Mutants of a nanobody designed against Wolbachia RelB

The target was the addiction module antitoxin RelB from Wolbachia.

Target sequence: MGYDIIYSKRVLEEDFLALPQTIRSRVRRAVDSRLATNPKAIGKALSHEFKGYFRIRVSDYRVIYRINYLKHTVTITAMGHRKDIYERSPK

Starting nanobody, numbered sequentially along the chain: EVQLVESGGGLVQPGRSLTLSCAASGFFVISVYMGWYRQAPGKQRELVAAIDDGETTYADSVKGRFTISRDNAKNSIYLQMNSLRPEDTALYYCAAKLNLFRSRYYWGQGTQVTVSS

The two are predicted to dock like this:
């Protein structure tokens, strides 16, 4: 039992490519190893304007995601440095 | 949204070559089990070639003639089909399995390959 990991268009085309090259493989491994099995337990639930979203940490970087429990999918909606990641709309 | 878009099919004479392409969105092809499958009329869909973490697998009927490859920069996989035969005629599908512990496959719409004189 597990989850399929899906990346939003913006993450796939922009956020991931904006990461330092040494961070990209670490993020991909962290997402695959942590979020595919128990994404609710592994990540931290966010609140306020980010309610309904979760995050994990990879070094100084954050990966923001949503969980669809019915479809068993995790959608990665944002990635970025901890200083920047919460500046844009969670939508 | 997971999307797989095949292209490159067509009508060719026996002995000729074709290259099929599959552009993926919603996931990175480098980290996912992907493959080419084909289905001829009246037959079951069968595996042609697969790639998983740099390892490739081929059906016996295509070994030595077909080569699967991956271009991580274009987020695409390819199938180079050489020495085509009439029995290779089929609808060719790109497929992905995002989680090896799940039975869920994602499929493209298919691209037709017809090998005829």
């Amino acid at each position: 039992m597990g989850y399929d990991i899906i990346y939003s268009k913006r993450v796939l085309e922009e956020d991931f490519l904006a990461l330092p090259q040494t961070i990209r493989s670490r993020v991909r491994r962290a997402v695959d190893s942590r979020l595919a099995t128990n994404p609710k337990a592994i990540g931290k639930a966010l609140s306020h304007e980010f309610k309904g979203y979760f995050r994990i940490r990879v070094s100084d970087y954050r990966v923001i995601y949503r969980i669809n429990y019915l479809k068993h999918t995790v959608t990665i909606t944002a990635m970025g440095h901890r200083k920047d990641i919460y500046e844009r709309s969670p939508k | 949204e997971v999307q797989l878009v095949e292209s490159g099919g067509g009508l060719v004479q026996p002995g000729r070559s074709l290259t099929l392409s599959c552009a993926a969105s919603g996931f990175f092809v480098i980290s996912v089990y992907m493959g080419w499958y084909r289905q001829a009329p009246g037959k079951q869909r069968e595996l042609v070639a697969a790639i998983d973490d740099g390892e490739t697998t081929y059906a016996d009927s295509v070994k030595g003639r077909f080569t699967i490859s991956r271009d991580n920069a274009k987020n695409s996989i390819y199938l180079q089909m050489n020495s085509l035969r009439p029995e290779d005629t089929a609808l060719y599908y790109c497929a992905a399995k995002l989680n090896l512990f799940r039975s869920r496959y994602y499929w493209g719409q298919g691209t037709q390959v017809t090998v005829s004189s």

All structures and outcomes described here were predicted rather than measured, and real binding may differ.

Mutant 1. The model estimated that F101→S, in CDR3 of the binder, boosted binding. The phenylalanine had only grazed target M1, and the serine made no lasting contact with the target. Removing a large hydrophobic ring that found little to rest against may have helped, although no new interaction accounted for the gain. This mutant became the working design.

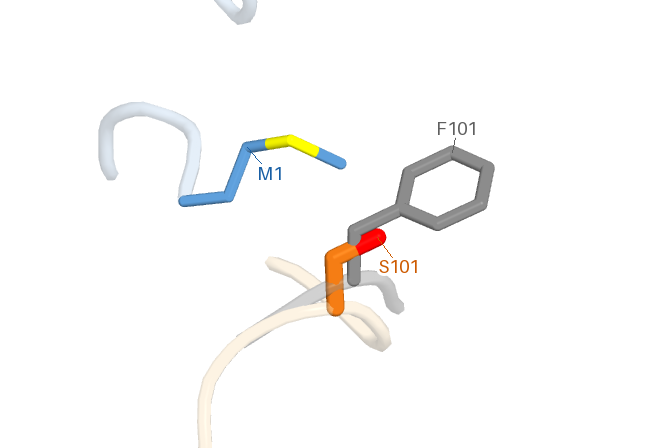
F101→S near target M1, with the old side chain in gray, the new one in orange and the target in blue. In every panel, a dashed line is a polar contact in that particular model; the text goes by what most predictions agree on, which may be fewer bonds.

Mutant 2. Engineered into the working design, the CDR1 mutation F28→S was predicted to loosen binding severely. The phenylalanine had nestled among target Y7, on a strand, and the helical residues L12, F16 and R28. With serine in its place, the binder could not be positioned reliably. A small polar side chain presumably could not cover this largely hydrophobic patch, and F28 was retained.

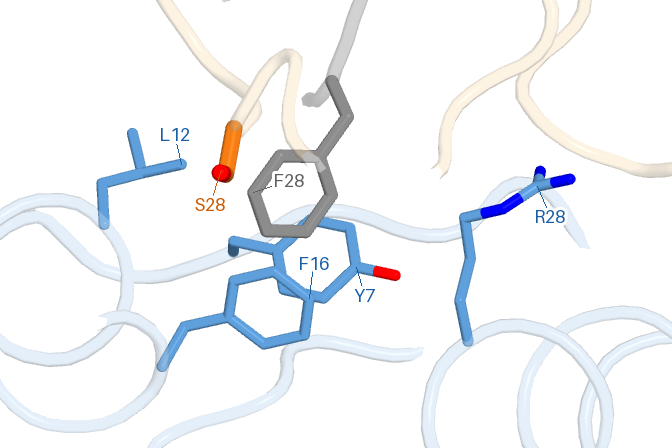
F28→S with target Y7, L12, F16 and R28.

Mutant 3. S31→W, also in CDR1, rendered the binder more potent in predicted binding. The serine had only brushed target R28 and D32, whereas the tryptophan lay against Y7, F16 and R28. Its broad indole ring probably suited both the aromatic residues and the long arginine side chain, extending the coverage begun by binder F28. Elsewhere, binder R102 stopped packing against target D4 but kept its salt bridge to it. The mutation was carried forward.

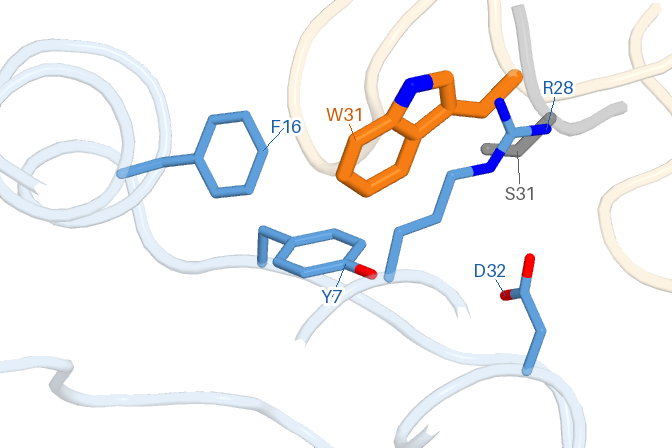
S31→W with target Y7, F16, R28 and D32.

Mutant 4. The modelled complex between the target and the F27→M mutant was about as tight as that of the working design. Phenylalanine and methionine alike made only glancing contact with target Y7 and L12. This CDR1 position seemed to lie at the margin of the interface, where one hydrophobic side chain could stand in for another. The working design was left as it was.

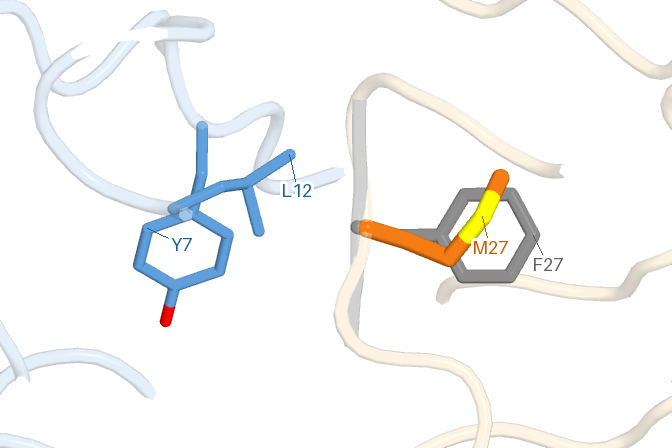
F27→M beside target Y7 and L12.

Mutant 5. The binder carrying W31→Y + R102→S fell far short of the working design in predicted binding. In CDR1, tyrosine kept the tryptophan's contact with target R28 but no longer rested on Y7 or F16. In CDR3, the arginine had formed a salt bridge with target D4, hydrogen-bonded to the backbone of G2 and lain along G2, Y3 and H72; serine maintained none of this. Either loss could have been costly, and their shares could not be separated. Neither mutation was kept.

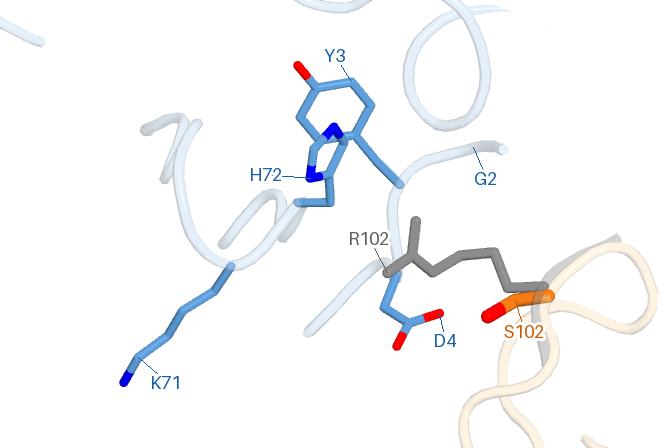
R102→S with target G2, Y3, D4, K71 and H72.

Mutant 6. By the model's estimate, F27→M + D52→Y strengthened binding. Methionine 27 skimmed target Y7 and L12 much as the phenylalanine had, and position 52, in CDR2, held no persistent contact as either aspartate or tyrosine. Since F27→M alone had made little difference on the same background, the gain probably came from D52→Y, by itself or in concert with the methionine. The contacts did not reveal why. Both mutations entered the working design.

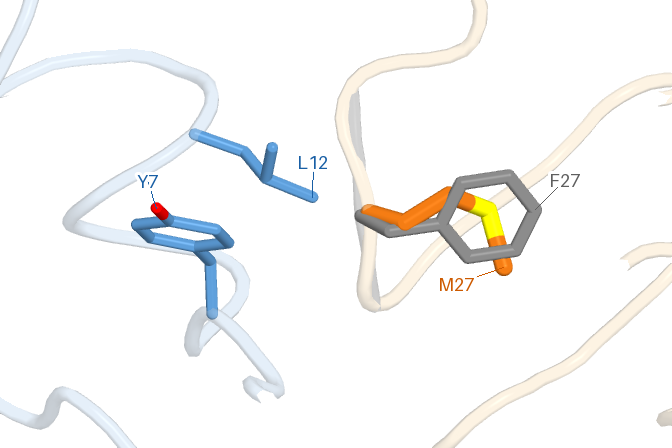
F27→M with target Y7 and L12.

Mutant 7. Introduced into CDR3 of the working design, L98→N loosened the predicted binding. The leucine had leaned on target D4. Asparagine did so too, and also touched target I5 and hydrogen-bonded to its backbone, while binder N99 gained a backbone hydrogen bond to D4. These added contacts did not explain the decline. One possibility was that taking a polar amide out of water cost more than the new bonds repaid. L98 stayed.

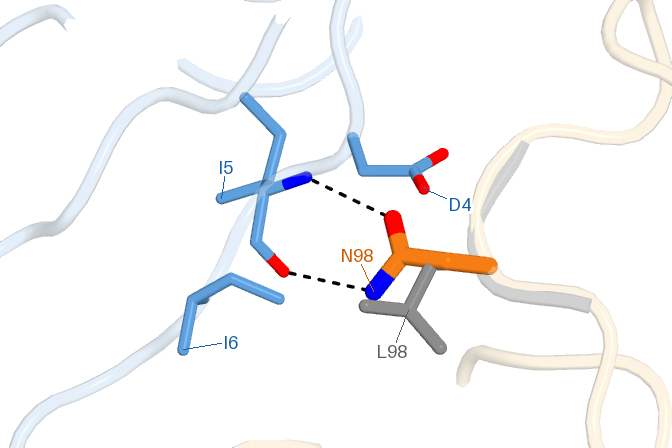
L98→N with target D4, I5 and I6.

Mutant 8. R102→Y was predicted to make the binder less potent. The tyrosine still lay against target G2 and Y3 and hydrogen-bonded to the Y3 backbone, but it lacked the arginine's salt bridge to D4, its bond to the G2 backbone and its contact with H72. Binder N99 also lost its own bond to Y3. Although binder R104 now paired with D4, the rearranged CDR3 contacts apparently did not make up the difference, and R102 was retained.

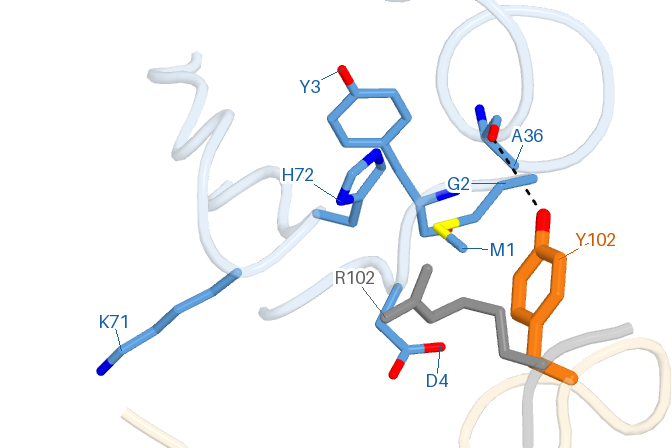
R102→Y among target residues including G2, Y3, D4 and H72.

Mutant 9. The G26→S mutant was computed to bind far less tightly than the working design. This CDR1 glycine had made a hydrogen bond from backbone to backbone with target Y7, and the serine mutant had no dependable binding orientation. Glycine allows two chains to approach closely and adopts backbone angles that other residues disfavor, so even a small side chain may have spoiled the geometry. The mutation was dropped.

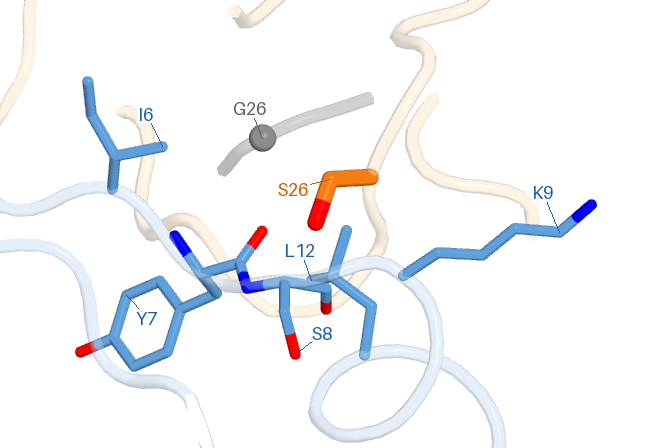
G26→S, superimposed on the working design's pose, with target I6, Y7, S8, K9 and L12.

Mutant 10. With N99→G in CDR3, the binder greatly underperformed the working design in modelled binding. The asparagine had hydrogen-bonded to the backbone of target Y3, whereas glycine merely grazed D4. Binder R102 also lost its contact with target H72. Besides removing a bond, the glycine may have made the loop more flexible and left the arginine less well positioned. N99 was kept.

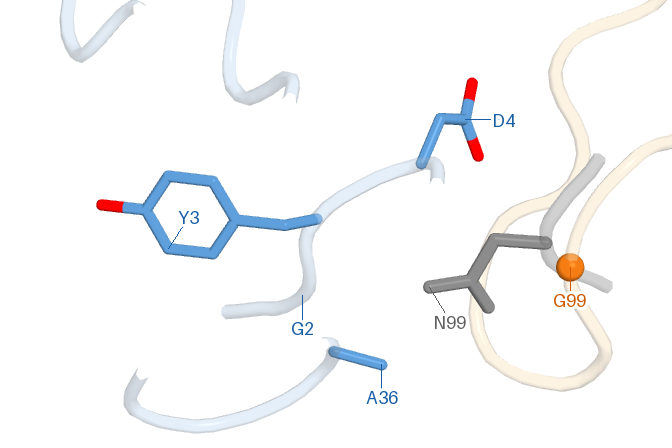
N99→G with target G2, Y3, D4 and A36.

Mutant 11. The model estimated that W31→E sharply diminished binding. The tryptophan's packing against target Y7, F16 and R28 disappeared, and the glutamate sat close to the similarly charged D32. An acid might have seemed a natural partner for R28, but lost aromatic contact and repulsion from D32 probably prevailed. New contacts with target R28, through the packing of binder F28 and a backbone hydrogen bond from binder I30, did not compensate. W31 remained.

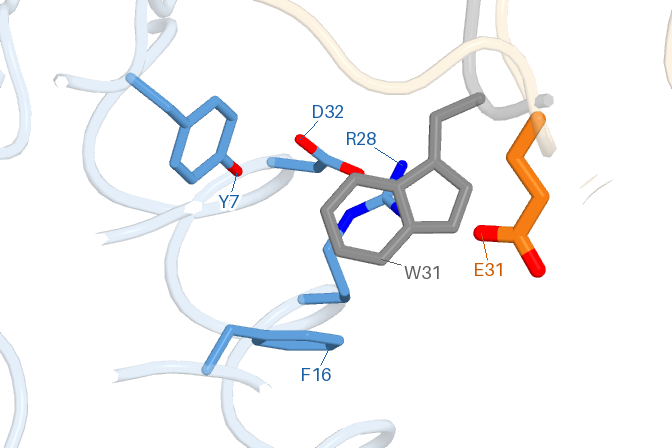
W31→E with target Y7, F16, R28 and D32.

Mutant 12. Built into the working design, W31→Y + R102→K was expected to loosen binding. Tyrosine rested on target F16 and R28 but missed Y7. Lysine preserved the salt bridge to target D4 and hydrogen-bonded to the G2 and H72 backbones, yet its packing moved from Y3 and H72 to D4; binder R104 also paired with D4. The setback was milder than in mutant 5, which suggested value in a positive charge at 102, although the backgrounds differed. Neither mutation could be blamed alone, and neither was adopted.

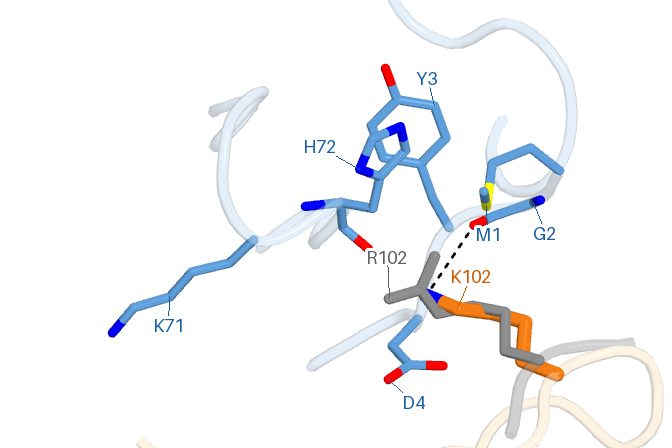
R102→K among target residues including G2, Y3, D4 and H72.

Mutant 13. N99→M left the binder less potent in the prediction. Methionine traded the hydrogen bond to the target Y3 backbone for packing against G2. Binder R102 no longer lay against target Y3 or H72, while binder R104 gained a salt bridge to D4. As with glycine, losing the amide went together with a disturbance at R102, suggesting that N99 helped to organize this part of CDR3. The working design was unchanged.

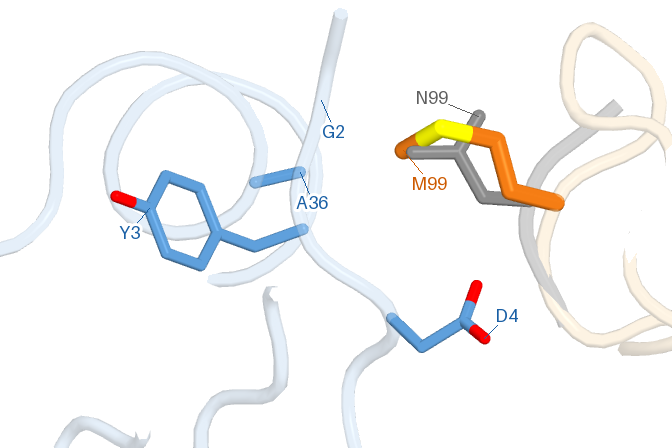
N99→M with target G2, Y3, D4 and A36.

Mutant 14. The predicted complex with the G26→V mutant was much weaker than that with the working design. Where glycine had bonded to the backbone of target Y7, valine left the model unable to place the binder with confidence. Branching close to the main chain restricts backbone angles and adds bulk, and either could have hindered the approach to the target strand. G26 was retained.

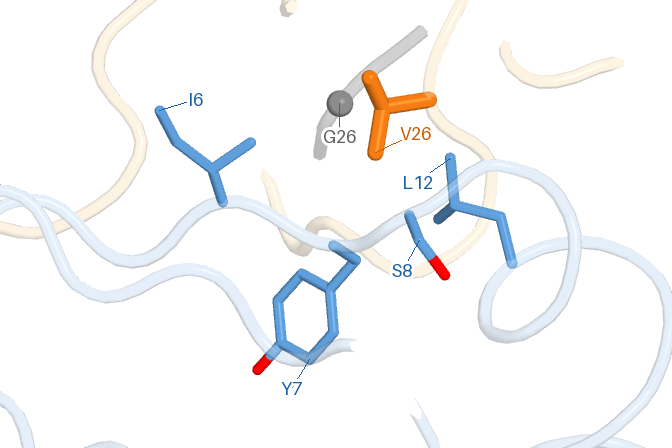
G26→V, superimposed on the working design's pose, with target I6, Y7, S8 and L12.

Mutant 15. The binder bearing G26→I trailed the working design by a wide margin in computed binding. No trustworthy arrangement emerged to replace the one in which glycine bonded to target Y7. Serine, valine and isoleucine differ in size and polarity, so their shared result pointed to a need for glycine itself. This mutation was also set aside.

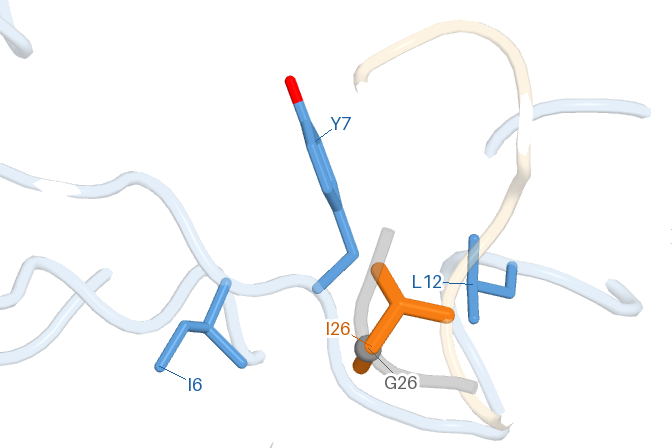
G26→I, superimposed on the working design's pose, with target I6, Y7 and L12.

Mutant 16. According to the model, G26→V + N99→I greatly reduced binding. The pair replaced the binder residues that had hydrogen-bonded to the target backbone at Y7 and Y3, and the resulting complex was too uncertain for its contacts to be read. Because G26→V alone had been enough for such an outcome, nothing separate could be concluded about isoleucine at 99. Neither mutation was carried forward.

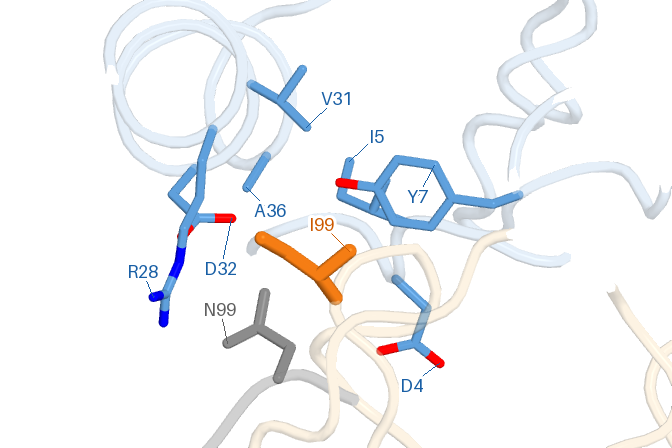
N99→I, superimposed on the working design's pose, with target residues including D4, I5, Y7 and A36.

Mutant 17. Placed in the working design, W31→I drastically loosened the predicted binding. The tryptophan had spanned target Y7, F16 and R28, whereas the isoleucine mutant settled into no convincing position. Hydrophobicity alone therefore seemed insufficient. A compact, branched side chain probably lacked the reach and flat face of the indole, and W31 was kept.

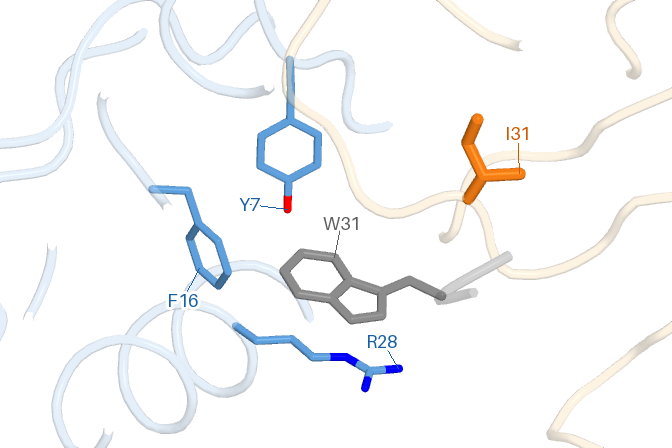
W31→I, superimposed on the working design's pose, with target Y7, F16 and R28.

Mutant 18. G26→V + W31→Q rendered the binder far less potent in modelled binding. The original CDR1 residues had supplied the backbone bond to target Y7 and packing across Y7, F16 and R28, and without them the binder's placement was unreliable. A flexible, polar glutamine was unlikely to mimic an indole, but its effect could not be distinguished from that of the valine. Both mutations were discarded.

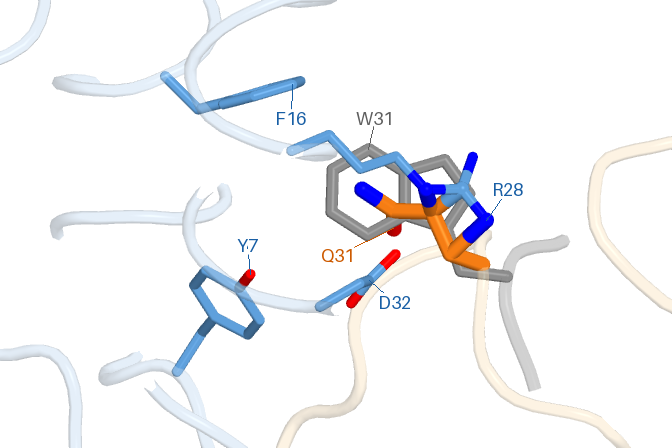
W31→Q with target Y7, F16, R28 and D32.

The best design overall was mutant 6, which carried F27→M + S31→W + D52→Y + F101→S relative to the starting nanobody. It was predicted to bind far better than the start, and its interface was modelled with confidence.

Final sequence: EVQLVESGGGLVQPGRSLTLSCAASGMFVIWVYMGWYRQAPGKQRELVAAIYDGETTYADSVKGRFTISRDNAKNSIYLQMNSLRPEDTALYYCAAKLNLSRSRYYWGQGTQVTVSS

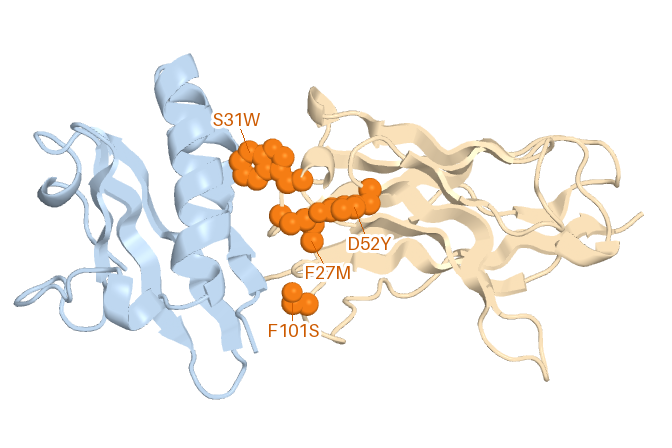
The whole final complex, with the target in pale blue, the binder in pale orange and the side chains that differ from the start as orange spheres.

The predictions favored a binder that covered the target's hydrophobic patch with CDR1 and met its N-terminal segment with polar groups from CDR3. In CDR1, this meant large aromatic side chains: phenylalanine at 28 against target Y7, L12 and F16, and tryptophan at 31 against Y7, F16 and R28. It also meant glycine at 26, bonded to the backbone of target Y7. In CDR3, the preferred residues were leucine at 98 against target D4, asparagine at 99 for the Y3 backbone, and arginine at 102 to pair with D4 while reaching G2, Y3 and H72. Binder V2 on target I6 and binder Y106 on target D4 completed the interface, although neither was varied. Outside these contacts, binder position 27 accepted phenylalanine or methionine, while serine at 101 and probably tyrosine at 52 were favored for reasons the contacts left unclear.

The changes to avoid in the binder, on these predictions, were a side chain at 26, a small polar residue at 28, and a small, branched or acidic residue at 31, where an acid faced target D32. Also disfavored were an amide in place of L98 and the replacement of N99 or R102, even when the substitute made new contacts of its own.